Designing a minibinder against a TIGR01244 family phosphatase

An arginine sits near the start of a helix in this target, a TIGR01244 family phosphatase from Hyphomicrobiales, flanked by loops that carry serine, glycine and hydrophobic side chains. A 94-residue minibinder is modelled against this site. All structures and binding changes here come from computation, not measurement.

Target: MFFFRGSKPSIRKIDDRCSISGQIGVDDVKAIAEAGFKAIVCSRPDNEQSGQPAFADIAREARKHGLAAAHIPVSGFLTQSQAMRFRETMDAVDGPVLVYCLSGARAASLYSTYRK

Starting binder: EDILNELSEDEKELYKEVLKDDLSDEEVDKLINITIKFAKKNDKYKNAAQLNFLIAKVLDLAVYTGSASEIIEAYKEDGEKGYELIEKLLKENQ

Co-folded model of the target and the binder:
Amino acid sequence: MFFFRGSKPSIRKIDDRCSISGQIGVDDVKAIAEAGFKAIVCSRPDNEQSGQPAFADIAREARKHGLAAAHIPVSGFLTQSQAMRFRETMDAVDGPVLVYCLSGARAASLYSTYRK
Amino acid sequence: EDILNELSEDEKELYKEVLKDDLSDEEVDKLINITIKFAKKNDKYKNAAQLNFLIAKVLDLAVYTGSASEIIEAYKEDGEKGYELIEKLLKENQ
Repeated sequence: MFFFRGSKPSIRKIDDRCSISGQIGVDDVKAIAEAGFKAIVCSRPDNEQSGQPAFADIAREARKHGLAAAHIPVSGFLTQSQAMRFRETMDAVDGPVLVYCLSGARAASLYSTYRK
Repeated sequence: EDILNELSEDEKELYKEVLKDDLSDEEVDKLINITIKFAKKNDKYKNAAQLNFLIAKVLDLAVYTGSASEIIEAYKEDGEKGYELIEKLLKENQ
């Protein structure tokens, strides 16, 4: 039996404030912290797919490593409120942020609202 | 009333950079174009924000399911076949 889903994602640096990836696991959080990130932001709703790591588990691990963690789940289309929450989250963090979703595309769409 | 007919070049380049290990630049361009045409046909996607996020969702799901080539080839054969695959992708991955 073969199924295809996003593999463990490559982290793509976009600029000095933002890198983007697909879905991360709890086991990835330590390396993310060691790379110098100050926050993890998830734009993916929980329970989209079986076996998806819950954001709460990612956030709990992030706190152990001194990382801020925020969940801005977008199902359907992106709202002005969600874009404002993202801007506020980015503005509250002093340093590089990792933004993730399933493959990175939704995270990129969200970051486009911040970057202008 | 006018819906953006295509994304800005900066937005396209961001998708290409983010997905470069998953999709070729050509696959990204083609999927964006097909999705824009799907959105124009589907009256639910009437503004730039809805279009951009629809594109992002289609790209995410095409990567996850491995269906980028299938959608592109179906559209090339018959535009309606490409749209049917996008609709199926969105419905099955809610």

Each step mutates the template, meaning the best design so far. Mutations are always in the binder, and target residues are labelled as such.

Step 1. K57Y replaces a helix 4 lysine that only grazes target R106. Predicted binding is far better, and the variant becomes the template. Y57 packs against target S75, G76 and R106. Its ring probably covers the glycine loop well, while removing a positive charge beside the arginine.

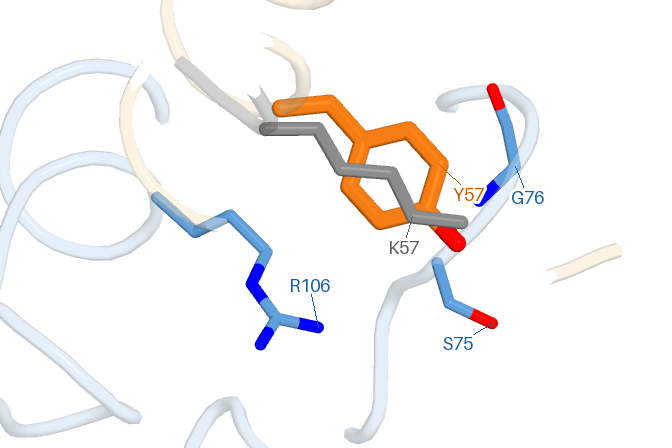
K57Y beside target S75, G76 and R106, with the old side chain gray, the new one orange and target residues blue. Each close-up shows one of several predicted models, with close polar atoms joined by dashes; the discussion ignores those that don't recur across predictions.

Step 2. V18T+N52R changes a helix 2 valine resting on target I20 and G104, and a helix 4 asparagine brushing target S109 and S112. The variant is predicted to be a much weaker binder. R52 makes a backbone hydrogen bond with target S109, but T18 shifts from target I20 toward S103. Losing that hydrophobic contact may contribute.

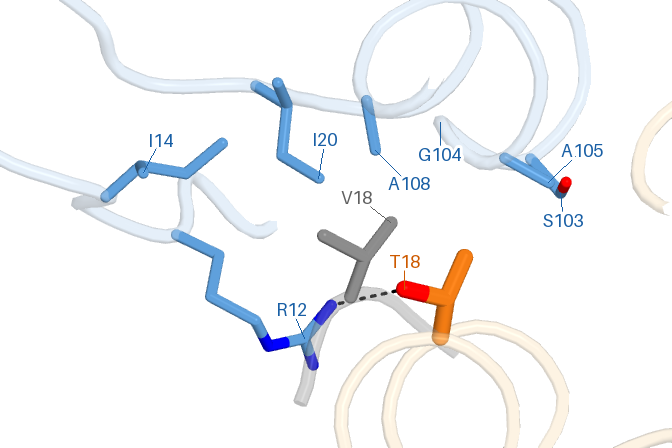
V18T near target I20, S103 and G104.

Step 3. D60N alters a helix 4 aspartate that packs on target L102, hydrogen-bonds to target S103 and forms a salt bridge with target R106. The computed verdict is a large loss, with no reliable placement of the binder. Asparagine is nearly the same size, so the missing negative charge is the likely cause.

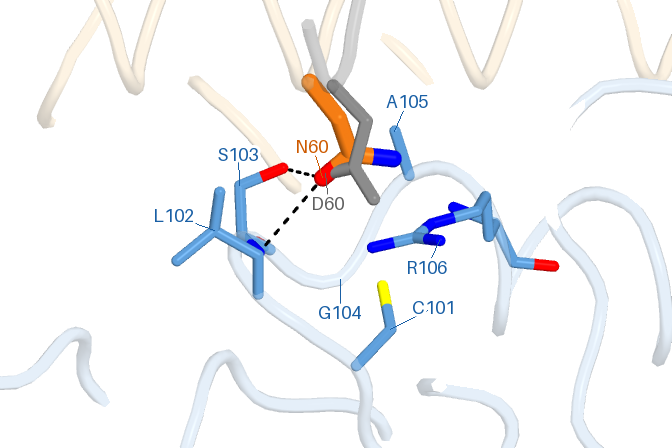
D60N near target L102, S103 and R106.

Step 4. D10E+Y64M changes a helix 2 aspartate with no steady contact and a helix 4 tyrosine lying on target Q49 and L102. The predicted effect is a large improvement, and both mutations enter the template. E10 reaches target R115 for a salt bridge. M64 keeps the tyrosine's partners, adds target E48 and makes a backbone hydrogen bond with target Q49. Either mutation could be responsible.

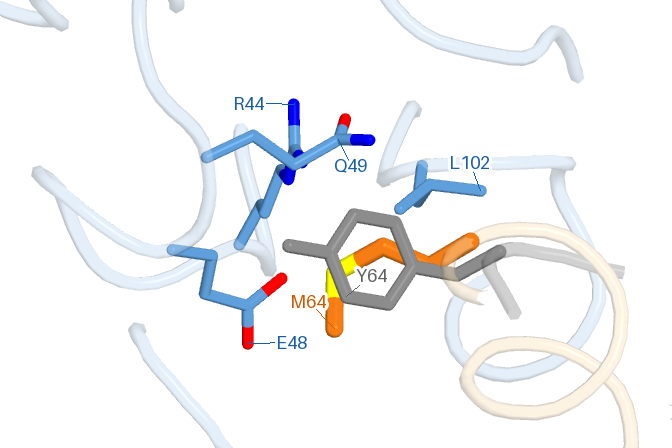
Y64M beside target E48, Q49 and L102.

Step 5. E10D+V18A shortens the glutamate paired with target R115 and the valine on target I20 and G104. Against the template, modelled binding is far worse. The salt bridge disappears, and A18 touches only target G104. As in step 2, a loss accompanies departure from target I20.

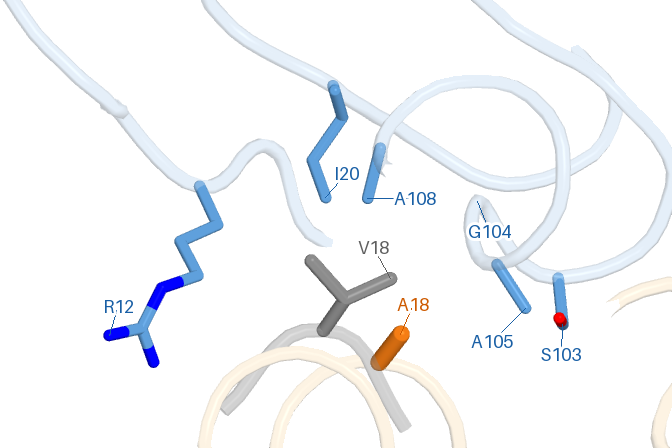
V18A near target I20 and G104.

Step 6. K44E+Y57H changes a loop lysine on target F77 and the tyrosine spanning target S75, G76 and R106. This variant is expected to bind much more weakly. E44 hardly meets target F77, and H57 retains only target R106. The smaller ring probably leaves the glycine loop uncovered, though the charge reversal may also matter.

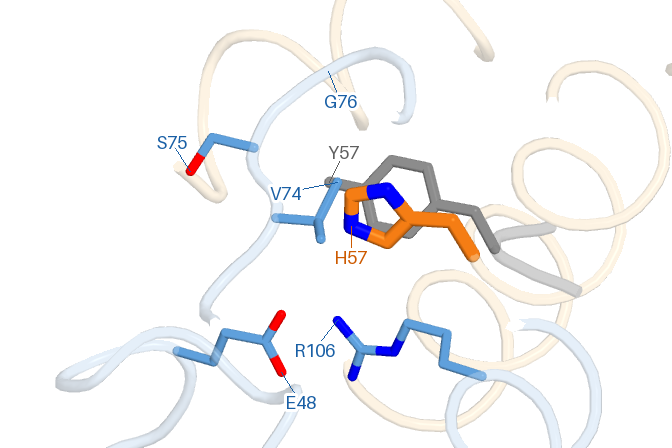
Y57H near target S75, G76 and R106.

Step 7. F53Y+Y57D mutates that tyrosine and a helix 4 phenylalanine nestled among target V74, S75, F77, L78 and R106. The predicted verdict is a loss. Y53 hydrogen-bonds to the target V74 backbone and D57 forms a salt bridge with target R106, but both shed packing. The new polar bonds apparently do not repay that cost.

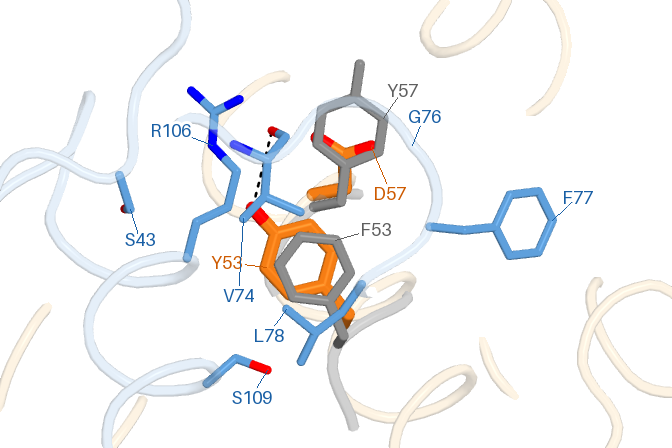
F53Y+Y57D among target V74, G76, L78 and R106.

Step 8. E17P replaces a helix 2 glutamate that packs on target R12 and makes a backbone hydrogen bond with it. The computed effect is a reduction in binding. P17 keeps the bond but loses the packing, and binder K20 also leaves that arginine. Proline may distort the helix.

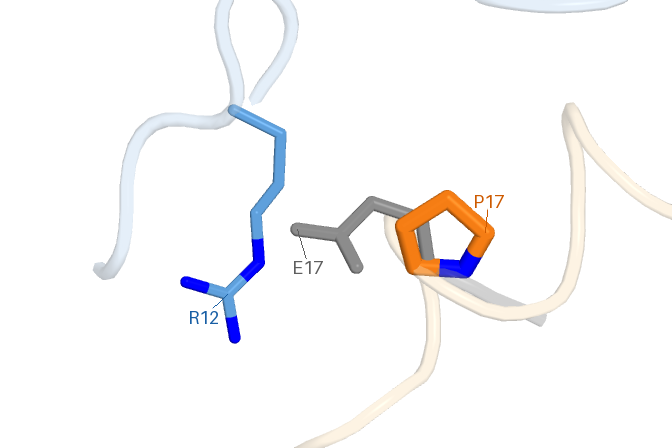
E17P beside target R12.

Step 9. E17S+F53H changes the glutamate on target R12 and the phenylalanine against target V74 and L78. Predicted binding is equivalent, so the template stays. S17 hydrogen-bonds to target R12, while H53 keeps much of the packing and bonds to target S109 and the S75 backbone. The pocket seems to tolerate a polar ring, unless the mutations offset each other.

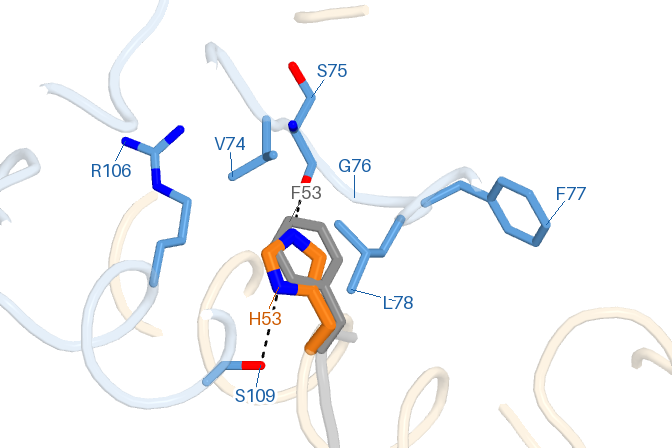
F53H among target V74, S75, L78 and S109.

Step 10. T65S trims a helix 4 threonine with no stable target contact. The variant is modelled as neither stronger nor weaker and is set aside. S65 makes no steady contact either, which probably explains the indifference.

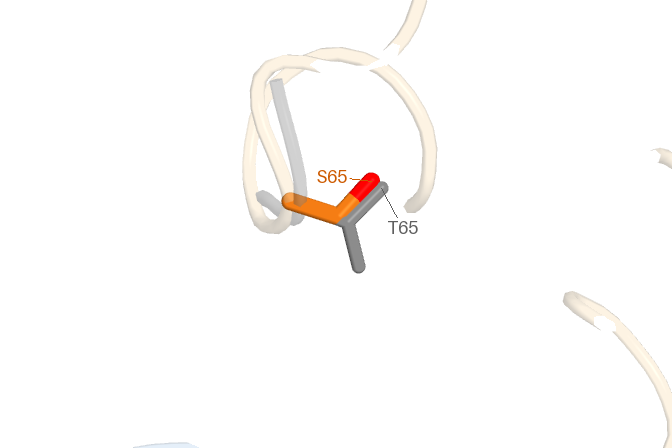
T65S, with no target residue close enough to draw.

Step 11. E10D, now alone, shortens the glutamate paired with target R115. The computed verdict is neutral, and E10 stays. D10 loses the salt bridge at no evident cost. This points to Y64M as the main gain in step 4, and V18A as the main loss in step 5.

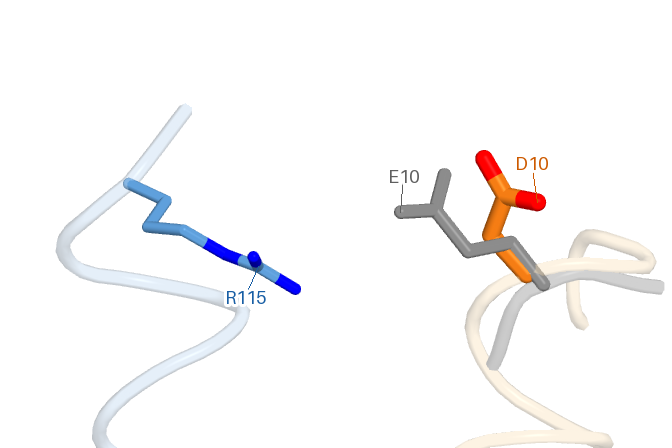
E10D near target R115.

Step 12. A56N+M64Y changes a helix 4 alanine tucked against target A105 and R106, and the methionine on target E48, Q49 and L102. The predicted effect is a large reduction, and the complex has no dependable arrangement. Earlier templates docked with Y64, so crowding by N56 may compound the loss of methionine.

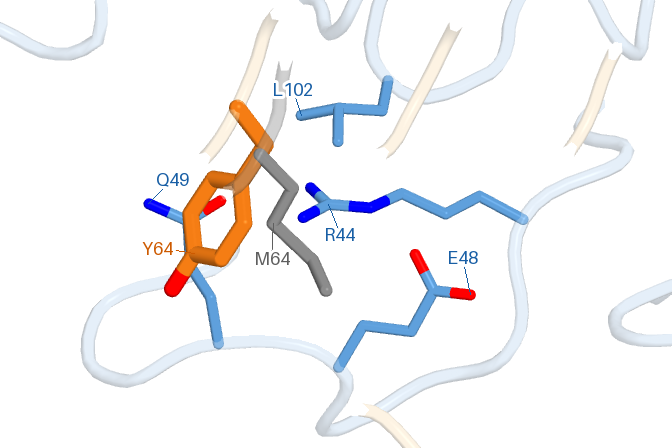
M64Y near target E48, Q49 and L102.

Step 13. V63N replaces a helix 4 valine lying on target L102 and S103. Modelled binding is worse than the template's. N63 holds no steady contact, and binder V18 slips off target I20 and G104. A polar amide probably suits the leucine surface poorly.

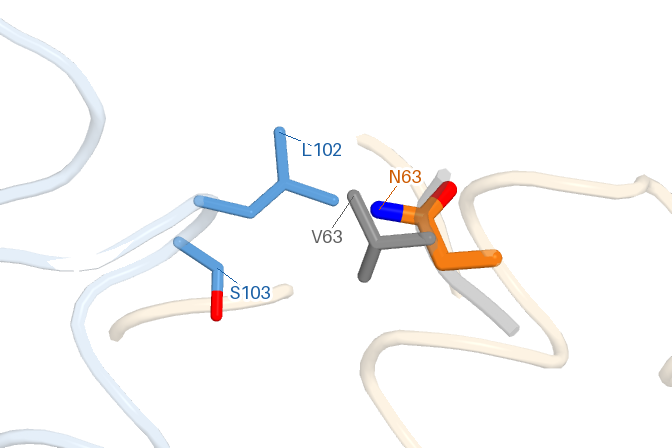
V63N near target L102 and S103.

Step 14. A56W+D60W replaces the alanine against target A105 and R106, and the aspartate bonded to target S103, A105 and R106. The variant is predicted to be far weaker, with no trustworthy docking. Two bulky rings likely overfill this close approach, and the carboxylate is gone too.

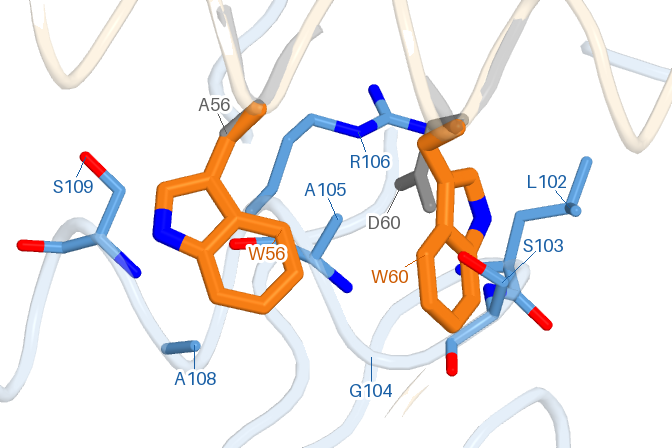
A56W+D60W laid onto the template's pose, near target S103, A105 and R106.

Step 15. E17V+F53M changes the glutamate on target R12 and the phenylalanine against target V74 and L78. The predicted verdict is a gain, and both mutations join the template. V17 only skims target R12. M53 gives up target S75 and F77, keeps V74, L78 and R106, and adds packing on S109 and L110. A flexible side chain may fit this pocket better, though neither mutation is tested alone.

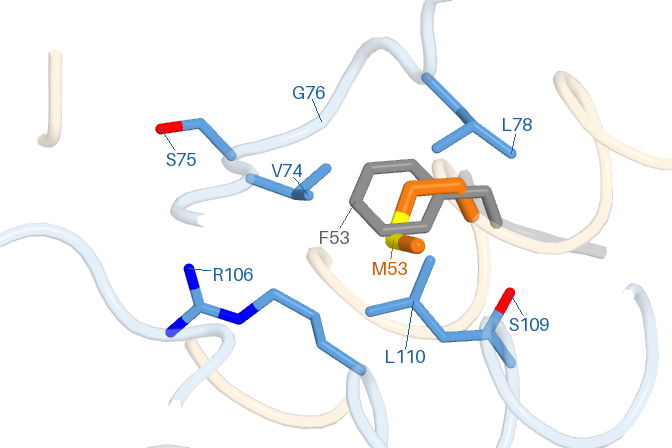
F53M among target V74, L78, S109 and L110.

Step 16. V18E+K44A changes the valine on target I20 and G104 and the lysine on target F77. The expected effect is reduced binding. E18 keeps target I20 but leaves G104, and forms a salt bridge with target R12 as binder D21 loses its own. A44 has no steady contact. The likely net result is a swapped salt bridge and less packing.

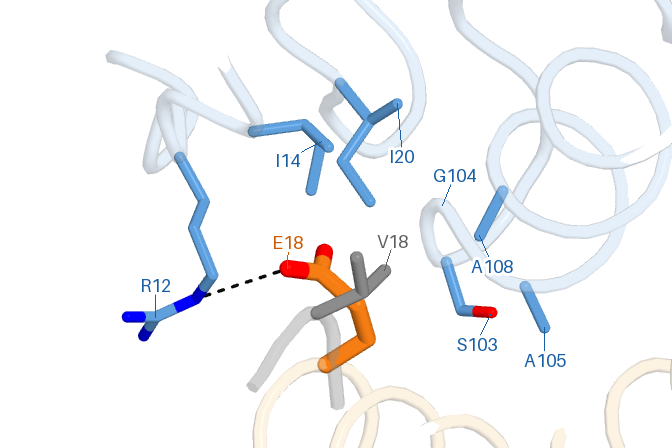
V18E near target R12, I20 and G104.

Step 17. L54H+D60V changes a helix 4 leucine grazing target G76 and the aspartate bonded to target S103, A105 and R106. Computed binding is worse. H54 remains marginal, while V60 merely packs on target R106. The lost polar bonds probably account for the decline, but the contacts do not explain why it is milder than with D60N.

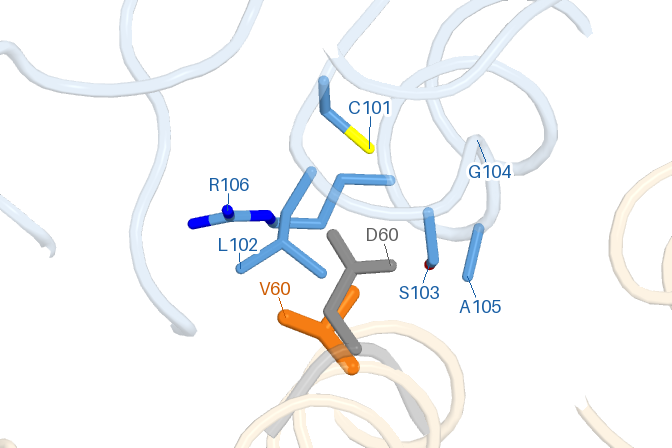
D60V near target S103, A105 and R106.

Step 18. N52K+Y57L changes the asparagine brushing target S109 and S112 and the tyrosine over target S75, G76 and R106. The variant is predicted to bind far more weakly. K52 hardly contacts target S109, and L57 keeps only target R106. Leucine, like histidine and aspartate, seems unable to cover the glycine loop.

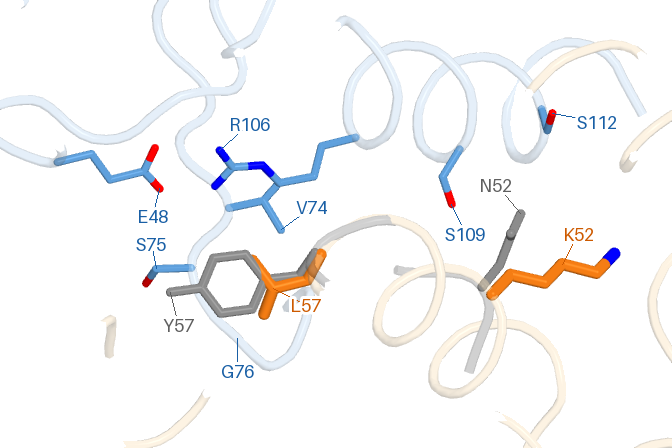
Y57L+N52K near target G76, R106 and S109.

The best design is the template from step 15, carrying D10E+E17V+F53M+K57Y+Y64M. It has a confidently modelled interface and is predicted to bind far better than the start.

Final binder: EDILNELSEEEKELYKVVLKDDLSDEEVDKLINITIKFAKKNDKYKNAAQLNMLIAYVLDLAVMTGSASEIIEAYKEDGEKGYELIEKLLKENQ

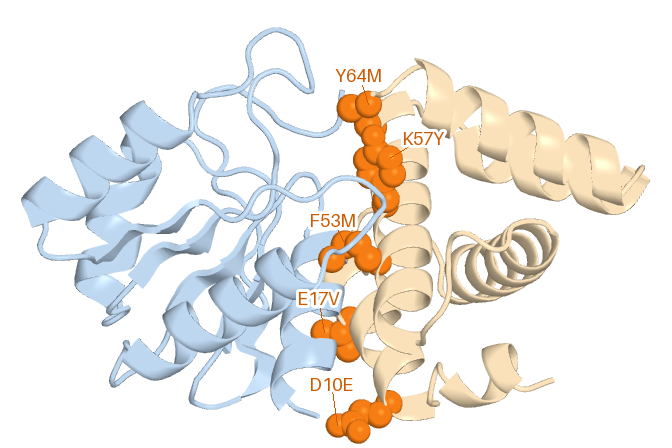
The final complex, with the target pale blue, the binder pale orange and side chains that differ from the start as orange spheres.

The predictions favor a binder built around target R106. Binder position 60 needs aspartate to pair with that arginine and bond to target S103 and A105, while position 57 favors tyrosine across target S75 and G76. Around them, the preferred side chains are hydrophobic: valine at 18 on target I20 and G104, valine at 63 and methionine at 64 on target L102, and probably methionine at 53 between target V74, L78 and L110. Position 56 appears best kept small, although it changes only alongside other mutations.

The predictions argue against removing the charge at 60, shrinking the side chain at 57 or 18, placing proline at 17, or trading packing for extra polar bonds. The salt bridge from binder position 10 to target R115 appears optional.